A lone aspartate, set in a loop beside a largely nonpolar stretch of strands, is the most distinctive residue of the site examined here. It belongs to a gliding motility-associated C-terminal domain-containing protein from Spirosoma telluris, possibly represented by just one domain, and the binder is a nanobody. Every structure and binding outcome below comes from computation, and none from measurement.

Target sequence: MLNLCEPRVNVPDAFTPNNDGVNDVLQIFTAYISDYEFRIYNRWGEVIFASDNPEQKWDGTYHGSTYPSMLYPYIITYKSESFPERSRVVKRGSVLLIR

Starting nanobody: EVQLVESGGGLVQAGGSLRLSCAASGFDGRSHNPTWYRQAPGKEREWVAAITVVIMKYYADSVKGRFTISRDNSKNTVYLQMNSLKPEDTAVYYCNVLRRELQRTPIYYWGQGTQVTVSS

Predicted structure:
Amino acid sequence: MLNLCEPRVNVPDAFTPNNDGVNDVLQIFTAYISDYEFRIYNRWGEVIFASDNPEQKWDGTYHGSTYPSMLYPYIITYKSESFPERSRVVKRGSVLLIR
Amino acid sequence: EVQLVESGGGLVQAGGSLRLSCAASGFDGRSHNPTWYRQAPGKEREWVAAITVVIMKYYADSVKGRFTISRDNSKNTVYLQMNSLKPEDTAVYYCNVLRRELQRTPIYYWGQGTQVTVSS
Repeated sequence: MLNLCEPRVNVPDAFTPNNDGVNDVLQIFTAYISDYEFRIYNRWGEVIFASDNPEQKWDGTYHGSTYPSMLYPYIITYKSESFPERSRVVKRGSVLLIR
Repeated sequence: EVQLVESGGGLVQAGGSLRLSCAASGFDGRSHNPTWYRQAPGKEREWVAAITVVIMKYYADSVKGRFTISRDNSKNTVYLQMNSLKPEDTAVYYCNVLRRELQRTPIYYWGQGTQVTVSS
């Protein structure tokens, strides 16, 4: 029985990339997923972070530029590893970057 | 269409208090993280406070302990209670909601702003 293998994606609601050793990167927590895609957008709608690897973390920069304290929208898509017959999931949210 | 109306600004002496309101319409408020920003003349717009869908509240260091964000989802309204105001809090205050479209790049929505002036 595979009911305990439900796909999970948890995005922290905030992180603090201020180099104090605490929550300096945005880390996504996942279980039982495949075909992961994660994108973060700026206030102009441009993609400023993109990853297909849940272990890749975002430090609040893009091409060497730091991004200010702001609410940044994201979109994550994924499939269930344990239930491949299920449709791809689209999860929308936002993360607060605090400096 | 999304509409945001800030109100509650004004002139107040240092040490005083103001309560800002941001009334939102034209969208489902359950999915948005309302956020307050401010912009003083000649400065960049800066983040002040946010409240998330999971009811966590976050504040910029410069306002911690003095400002309180809250919301009333039944009225689609967000509040910013500002206590112990300082002249450096003088700015136009903007509320923002992030509309999350299922099939589109997310879009920021801004209000017109409300002026807060703190005299010394």

Residues are numbered sequentially along each chain, without an antibody scheme. In the starting model, the binder's CDR2 lies by that aspartate, Asp13, and the neighbouring Leu96. Framework residues cover the target's Ser69, Met70 and Ile98, while CDR3 reaches across its Tyr41, Pro73 and Arg92.

## Trial 1: Y108S

The prediction for Y108S is reduced binding. The binder's Tyr108, in CDR3, rests against the target's Arg43, Met70 and Pro73 and hydrogen bonds to the backbone of Leu71. With serine, no reliable binding arrangement emerges. Serine keeps a hydroxyl but presumably lacks the reach and surface to serve these partners. The starting design stays.

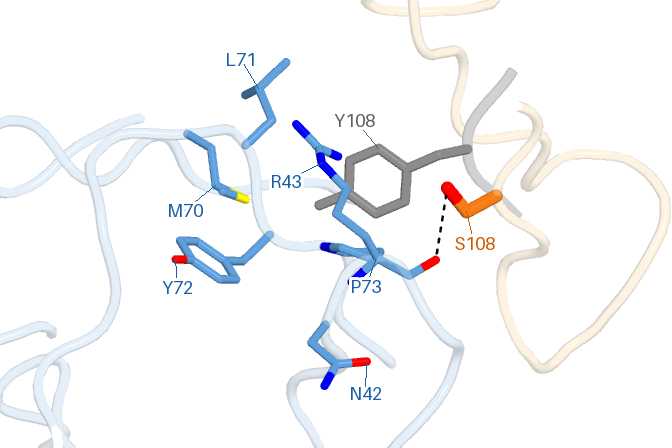
Y108S beside the target's Arg43, Met70, Leu71 and Pro73, with the old side chain gray, the new one orange and target residues blue. Throughout, dashed lines are the polar contacts of just the one model drawn; the text follows the consensus of the predictions, so the two can differ.

## Trial 2: L102R

Following L102R, predicted binding is essentially unaltered. Leu102 of CDR3 only grazes the target's Arg92, and arginine does the same. So glancing a contact apparently makes even a like charge tolerable. The replacement is not kept.

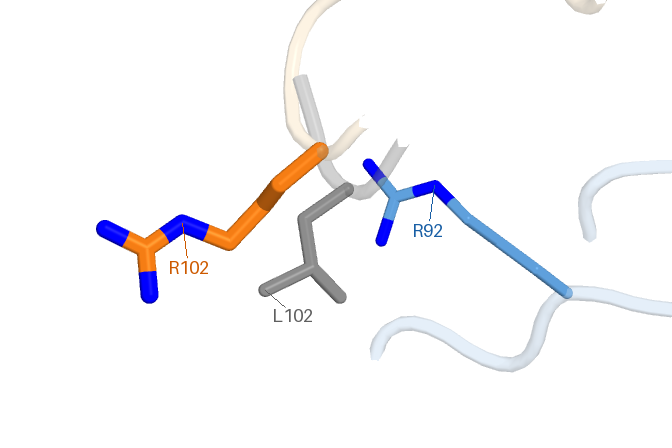
L102R near the target's Arg92.

## Trial 3: L98M

After L98M, the binder is expected to bind more loosely. Leu98 of CDR3 lies against the target's Pro73, whereas the methionine variant cannot be placed with confidence. Both side chains are nonpolar, which suggests that leucine's compact, branched shape matters. Leucine stays.

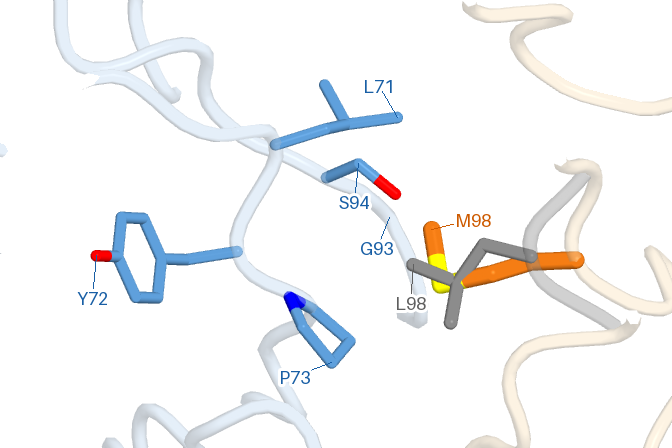
L98M among the target's Leu71, Pro73 and Ser94.

## Trial 4: Y108G

Y108G is a predicted setback. Glycine removes the ring that covers the target's Arg43, Met70 and Pro73, along with the hydroxyl available to the Leu71 backbone. No dependable complex results, plausibly because nothing fills the vacated space. Tyrosine is retained.

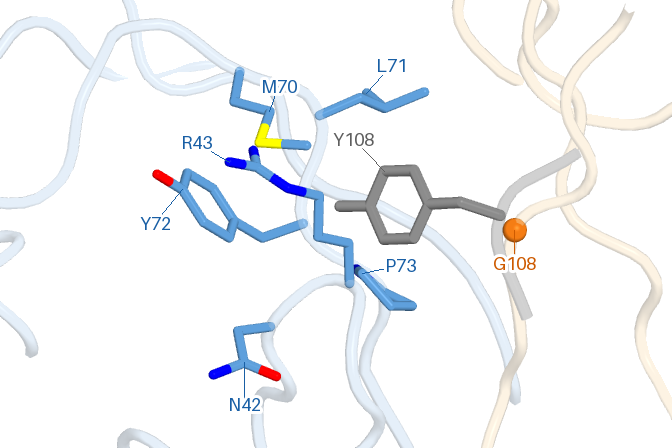
Y108G with the target's Arg43, Met70, Leu71 and Pro73.

## Trial 5: Y108R

According to the model, Y108R probably lowers affinity, and the binder's placement becomes uncertain. Arginine is long and can donate hydrogen bonds, but it is a poor copy of an aromatic ring lying on the target's Met70 and Pro73. It would also bring positive charge near the target's Arg43. The starting design remains the best design so far.

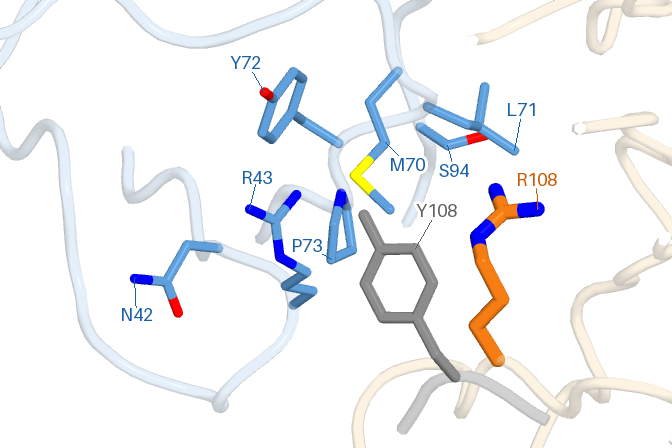
Y108R, laid onto the earlier design's pose, near the target's Arg43, Met70, Leu71 and Pro73.

## Trial 6: M56R

For M56R, the computed verdict is enhanced binding. Met56 of CDR2 hardly reaches the target's Asp13, while arginine forms a salt bridge with it. The gain most likely comes from giving the carboxylate an oppositely charged partner on a long, flexible arm. This variant becomes the best design so far.

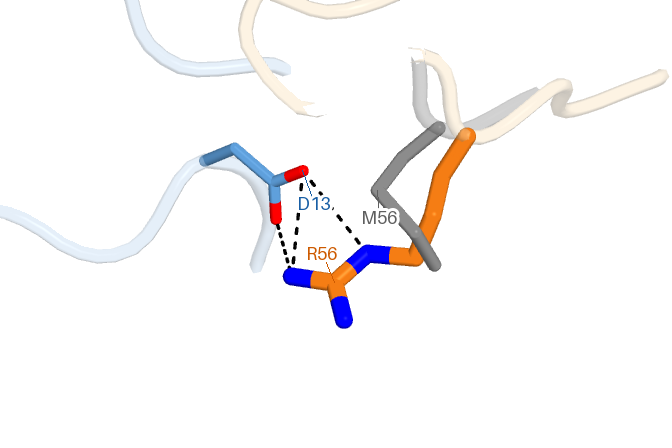
M56R beside the target's Asp13.

## Trial 7: L98Y

With L98Y, predicted binding falls sharply. In the design carrying M56R, the binder's Leu98 sits against the target's Leu71; with tyrosine, no credible bound arrangement is found. A rigid ring may be too bulky here. Together with the methionine result, this points to a space that is selective about shape, and leucine is kept.

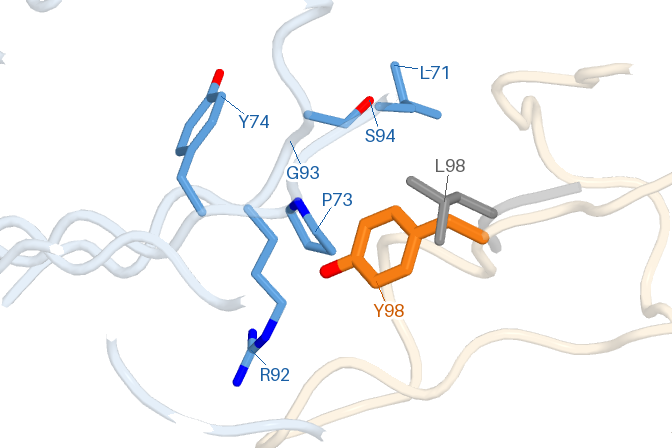
L98Y among the target's Leu71, Pro73, Arg92 and Ser94.

## Trial 8: E101Q

After E101Q, the binder is predicted to bind much as before. Glu101 of CDR3 has no consistent contact with the target, while the glutamine variant makes a backbone hydrogen bond to the target's Arg92. Neither that bond nor the loss of negative charge brings a net benefit, and the replacement is set aside.

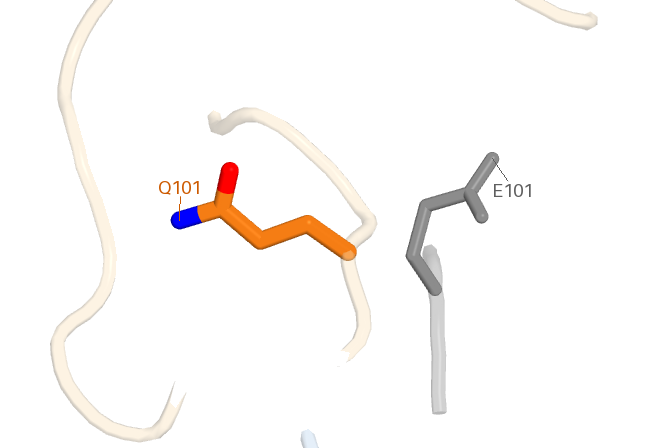
E101Q, with no target residue close enough to be drawn.

## Trial 9: Y108G

Y108G, now made on the design carrying M56R, is a large predicted setback. The binder's Tyr108 still contacts the target's Arg43, Met70, Pro73 and Leu71 backbone, and without it the complex again cannot be modelled reliably. The added salt bridge in CDR2 evidently does not compensate, so tyrosine stays.

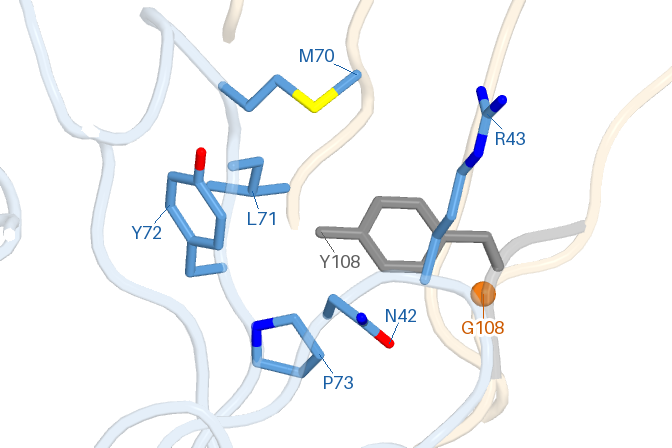
Y108G in the M56R design, with the target's Arg43, Met70, Leu71 and Pro73.

## Trial 10: L102Y

By the model's estimate, L102Y probably leaves affinity about the same. In the best design so far, the binder's Leu102 makes a backbone hydrogen bond to the target's Arg92, whereas tyrosine merely brushes that residue. Since leucine, arginine and tyrosine all fare alike, this side chain seems to contribute little. Leucine remains.

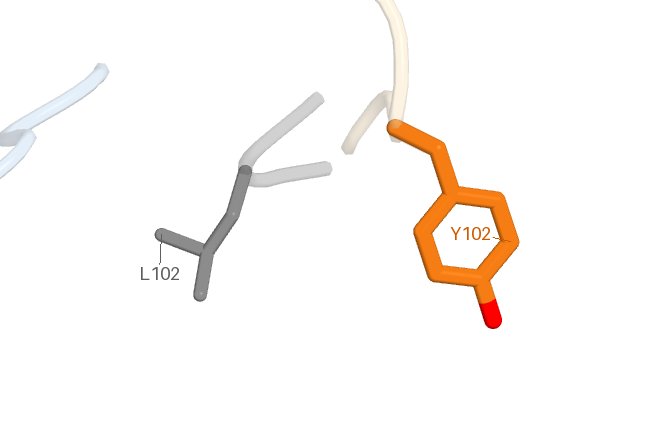
L102Y, with the old binder laid onto the new pose and no target residue close enough to be drawn.

## Trial 11: Y108E

The prediction for Y108E is greatly reduced binding, with no trustworthy placement of the binder. Glutamate could in principle pair with the target's Arg43, but it offers little nonpolar surface to Met70 and Pro73 and cannot donate a hydrogen bond to the Leu71 backbone. Small, positive and negative residues all fall short, which suggests a need for tyrosine's combination of ring and hydroxyl. It is retained.

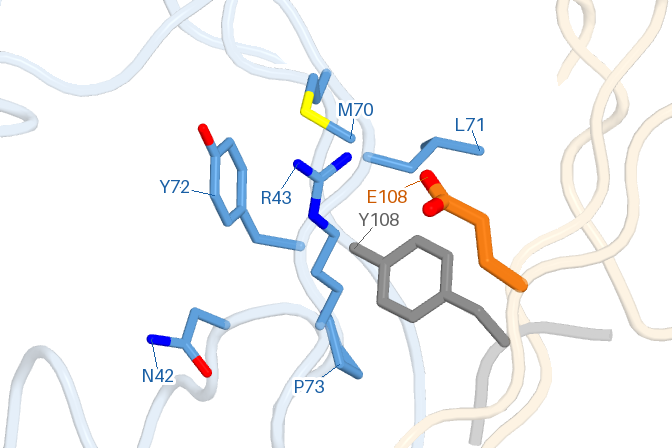
Y108E near the target's Arg43, Met70, Leu71 and Pro73.

## Trial 12: T52F

Following T52F, computed binding is enhanced. Thr52 of CDR2 touches the target's Asp13 and hydrogen bonds to it. Phenylalanine gives up the bond but keeps the contact and extends onto the target's Leu71 and Leu96, while the binder's Asn33, in CDR1, ceases to rest on Leu71. Covering these leucines appears to outweigh both losses. The best design so far now carries T52F+M56R.

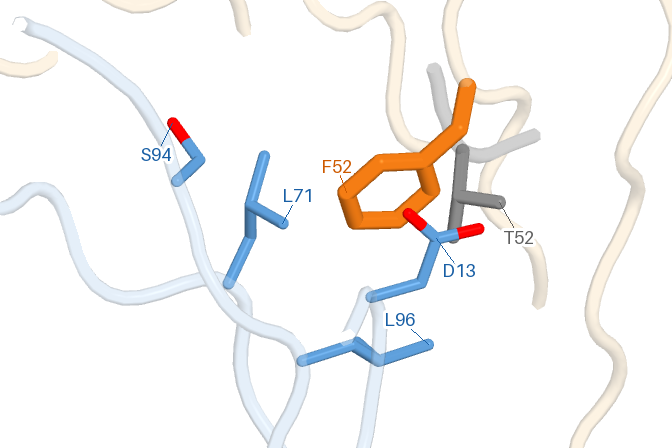
T52F among the target's Asp13, Leu71, Ser94 and Leu96.

## Trial 13: F52N

After F52N, the binder is expected to bind far more loosely. The ring spanning the target's Asp13, Leu71 and Leu96 is gone, and no convincing complex is obtained. Asparagine could hydrogen bond to aspartate, as threonine does, but its polar amide is presumably a poor cover for leucines. Phenylalanine stays.

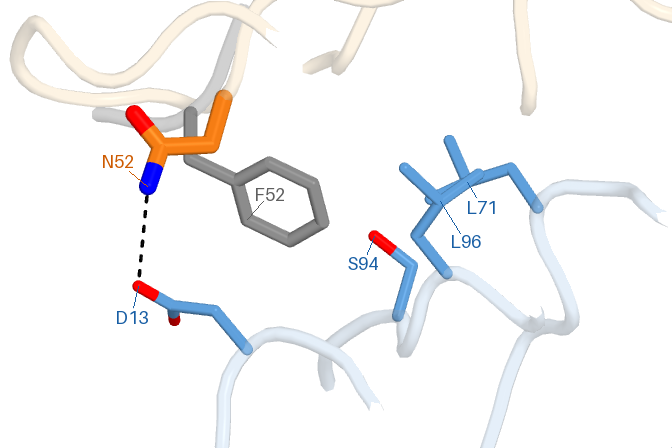
F52N with the target's Asp13, Leu71, Ser94 and Leu96.

## Trial 14: R100L

R100L is a predicted improvement. Arg100 of CDR3 lies against the target's Arg92 and Gly93; leucine keeps both contacts, and a backbone hydrogen bond to Arg92 appears. A neutral side chain can rest along the target arginine's aliphatic stem without repulsion, which may explain the gain, perhaps helped by the new bond. The best design so far becomes T52F+M56R+R100L.

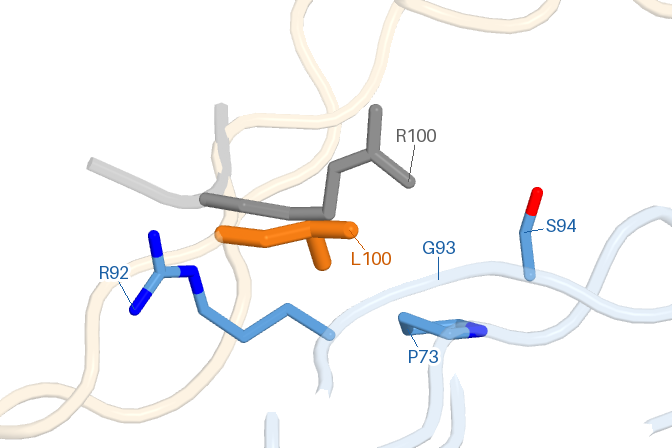
R100L beside the target's Pro73, Arg92, Gly93 and Ser94.

## Trial 15: R104G

In the model, R104G probably has little effect on affinity. The binder's position 104, in CDR3, only skims the target's Ile75 with either residue. That an entire side chain can go suggests it has little role in recognition. The replacement is not carried forward.

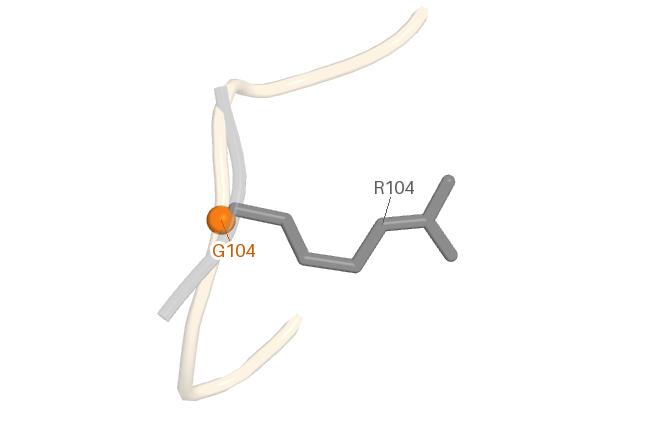
R104G, with no target residue close enough to be drawn.

## Trial 16: R56E

For R56E, the computed verdict is reduced binding. The binder's Arg56 lies against the target's Asp13 in a salt bridge, and glutamate puts a like charge there instead. Elsewhere, the binder's Asn33 regains the target's Leu71 and its Tyr108 picks up the target's Asn42, while Leu100 loses its backbone bond to Arg92. Charge reversal is the simplest explanation, consistent with arginine's advantage over neutral methionine. Arginine is kept.

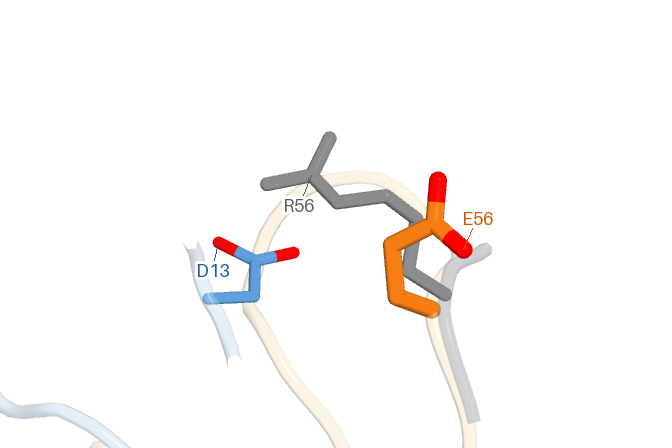
R56E beside the target's Asp13.

## Trial 17: P106F

With P106F, predicted binding is essentially unchanged. Proline and phenylalanine at this CDR3 position both contact the target's Tyr41, Pro73 and Ile75. The larger ring gains no new partner, and the binder loses both the Leu100 backbone bond to the target's Arg92 and the Trp110 contact with its Met70. These losses are either minor or offset by the ring; the contacts do not say which. Proline stays.

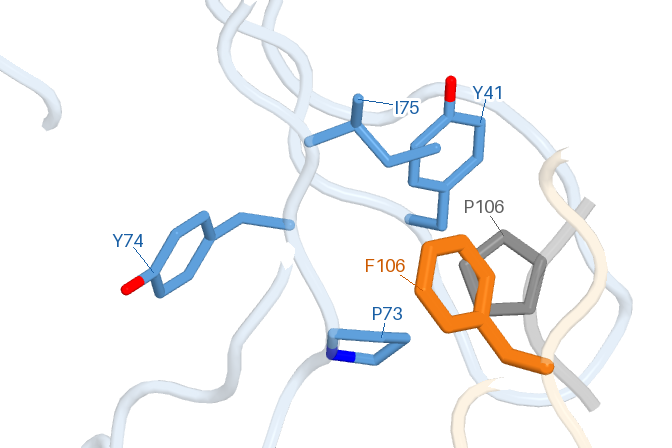
P106F against the target's Tyr41, Pro73 and Ile75.

## What the target asks of a binder

The best design overall carries T52F+M56R+R100L. It is predicted to bind far better than the starting nanobody, although its modelled interface is only moderately confident.

Final nanobody: EVQLVESGGGLVQAGGSLRLSCAASGFDGRSHNPTWYRQAPGKEREWVAAIFVVIRKYYADSVKGRFTISRDNSKNTVYLQMNSLKPEDTAVYYCNVLRLELQRTPIYYWGQGTQVTVSS

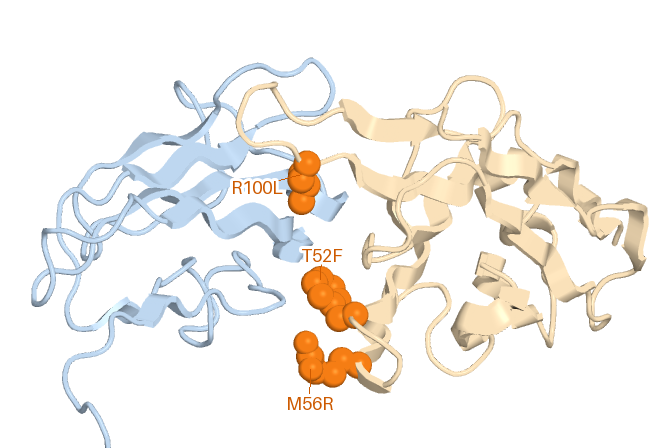
The final complex, with the target pale blue, the binder pale orange and the side chains that differ from the start as orange spheres.

The predictions favor close nonpolar coverage of the target's Met70, Leu71, Pro73 and Leu96. On the binder, that means tyrosine at 108, which also bonds to the Leu71 backbone, leucine at 98, and a hydrophobic ring such as phenylalanine at 52. They disfavor small or charged residues at 108, methionine or tyrosine at 98, and asparagine at 52.

Around this patch, the predictions favor respecting the target's charges: arginine rather than glutamate at binder position 56, facing Asp13, and neutral leucine rather than arginine at 100, facing Arg92. Binder positions 101, 102, 104 and 106 tolerate the replacements tried without gaining from them.

The binder's Tyr37, Trp47, Ala50 and Trp110 complete the modelled packing over the target's Ser69, Met70, Leu96 and Ile98, while its Asn33 and Tyr58 hydrogen bond to the target's Ser94 and Asp13, respectively. These positions are never varied, so their importance is inferred from contacts alone.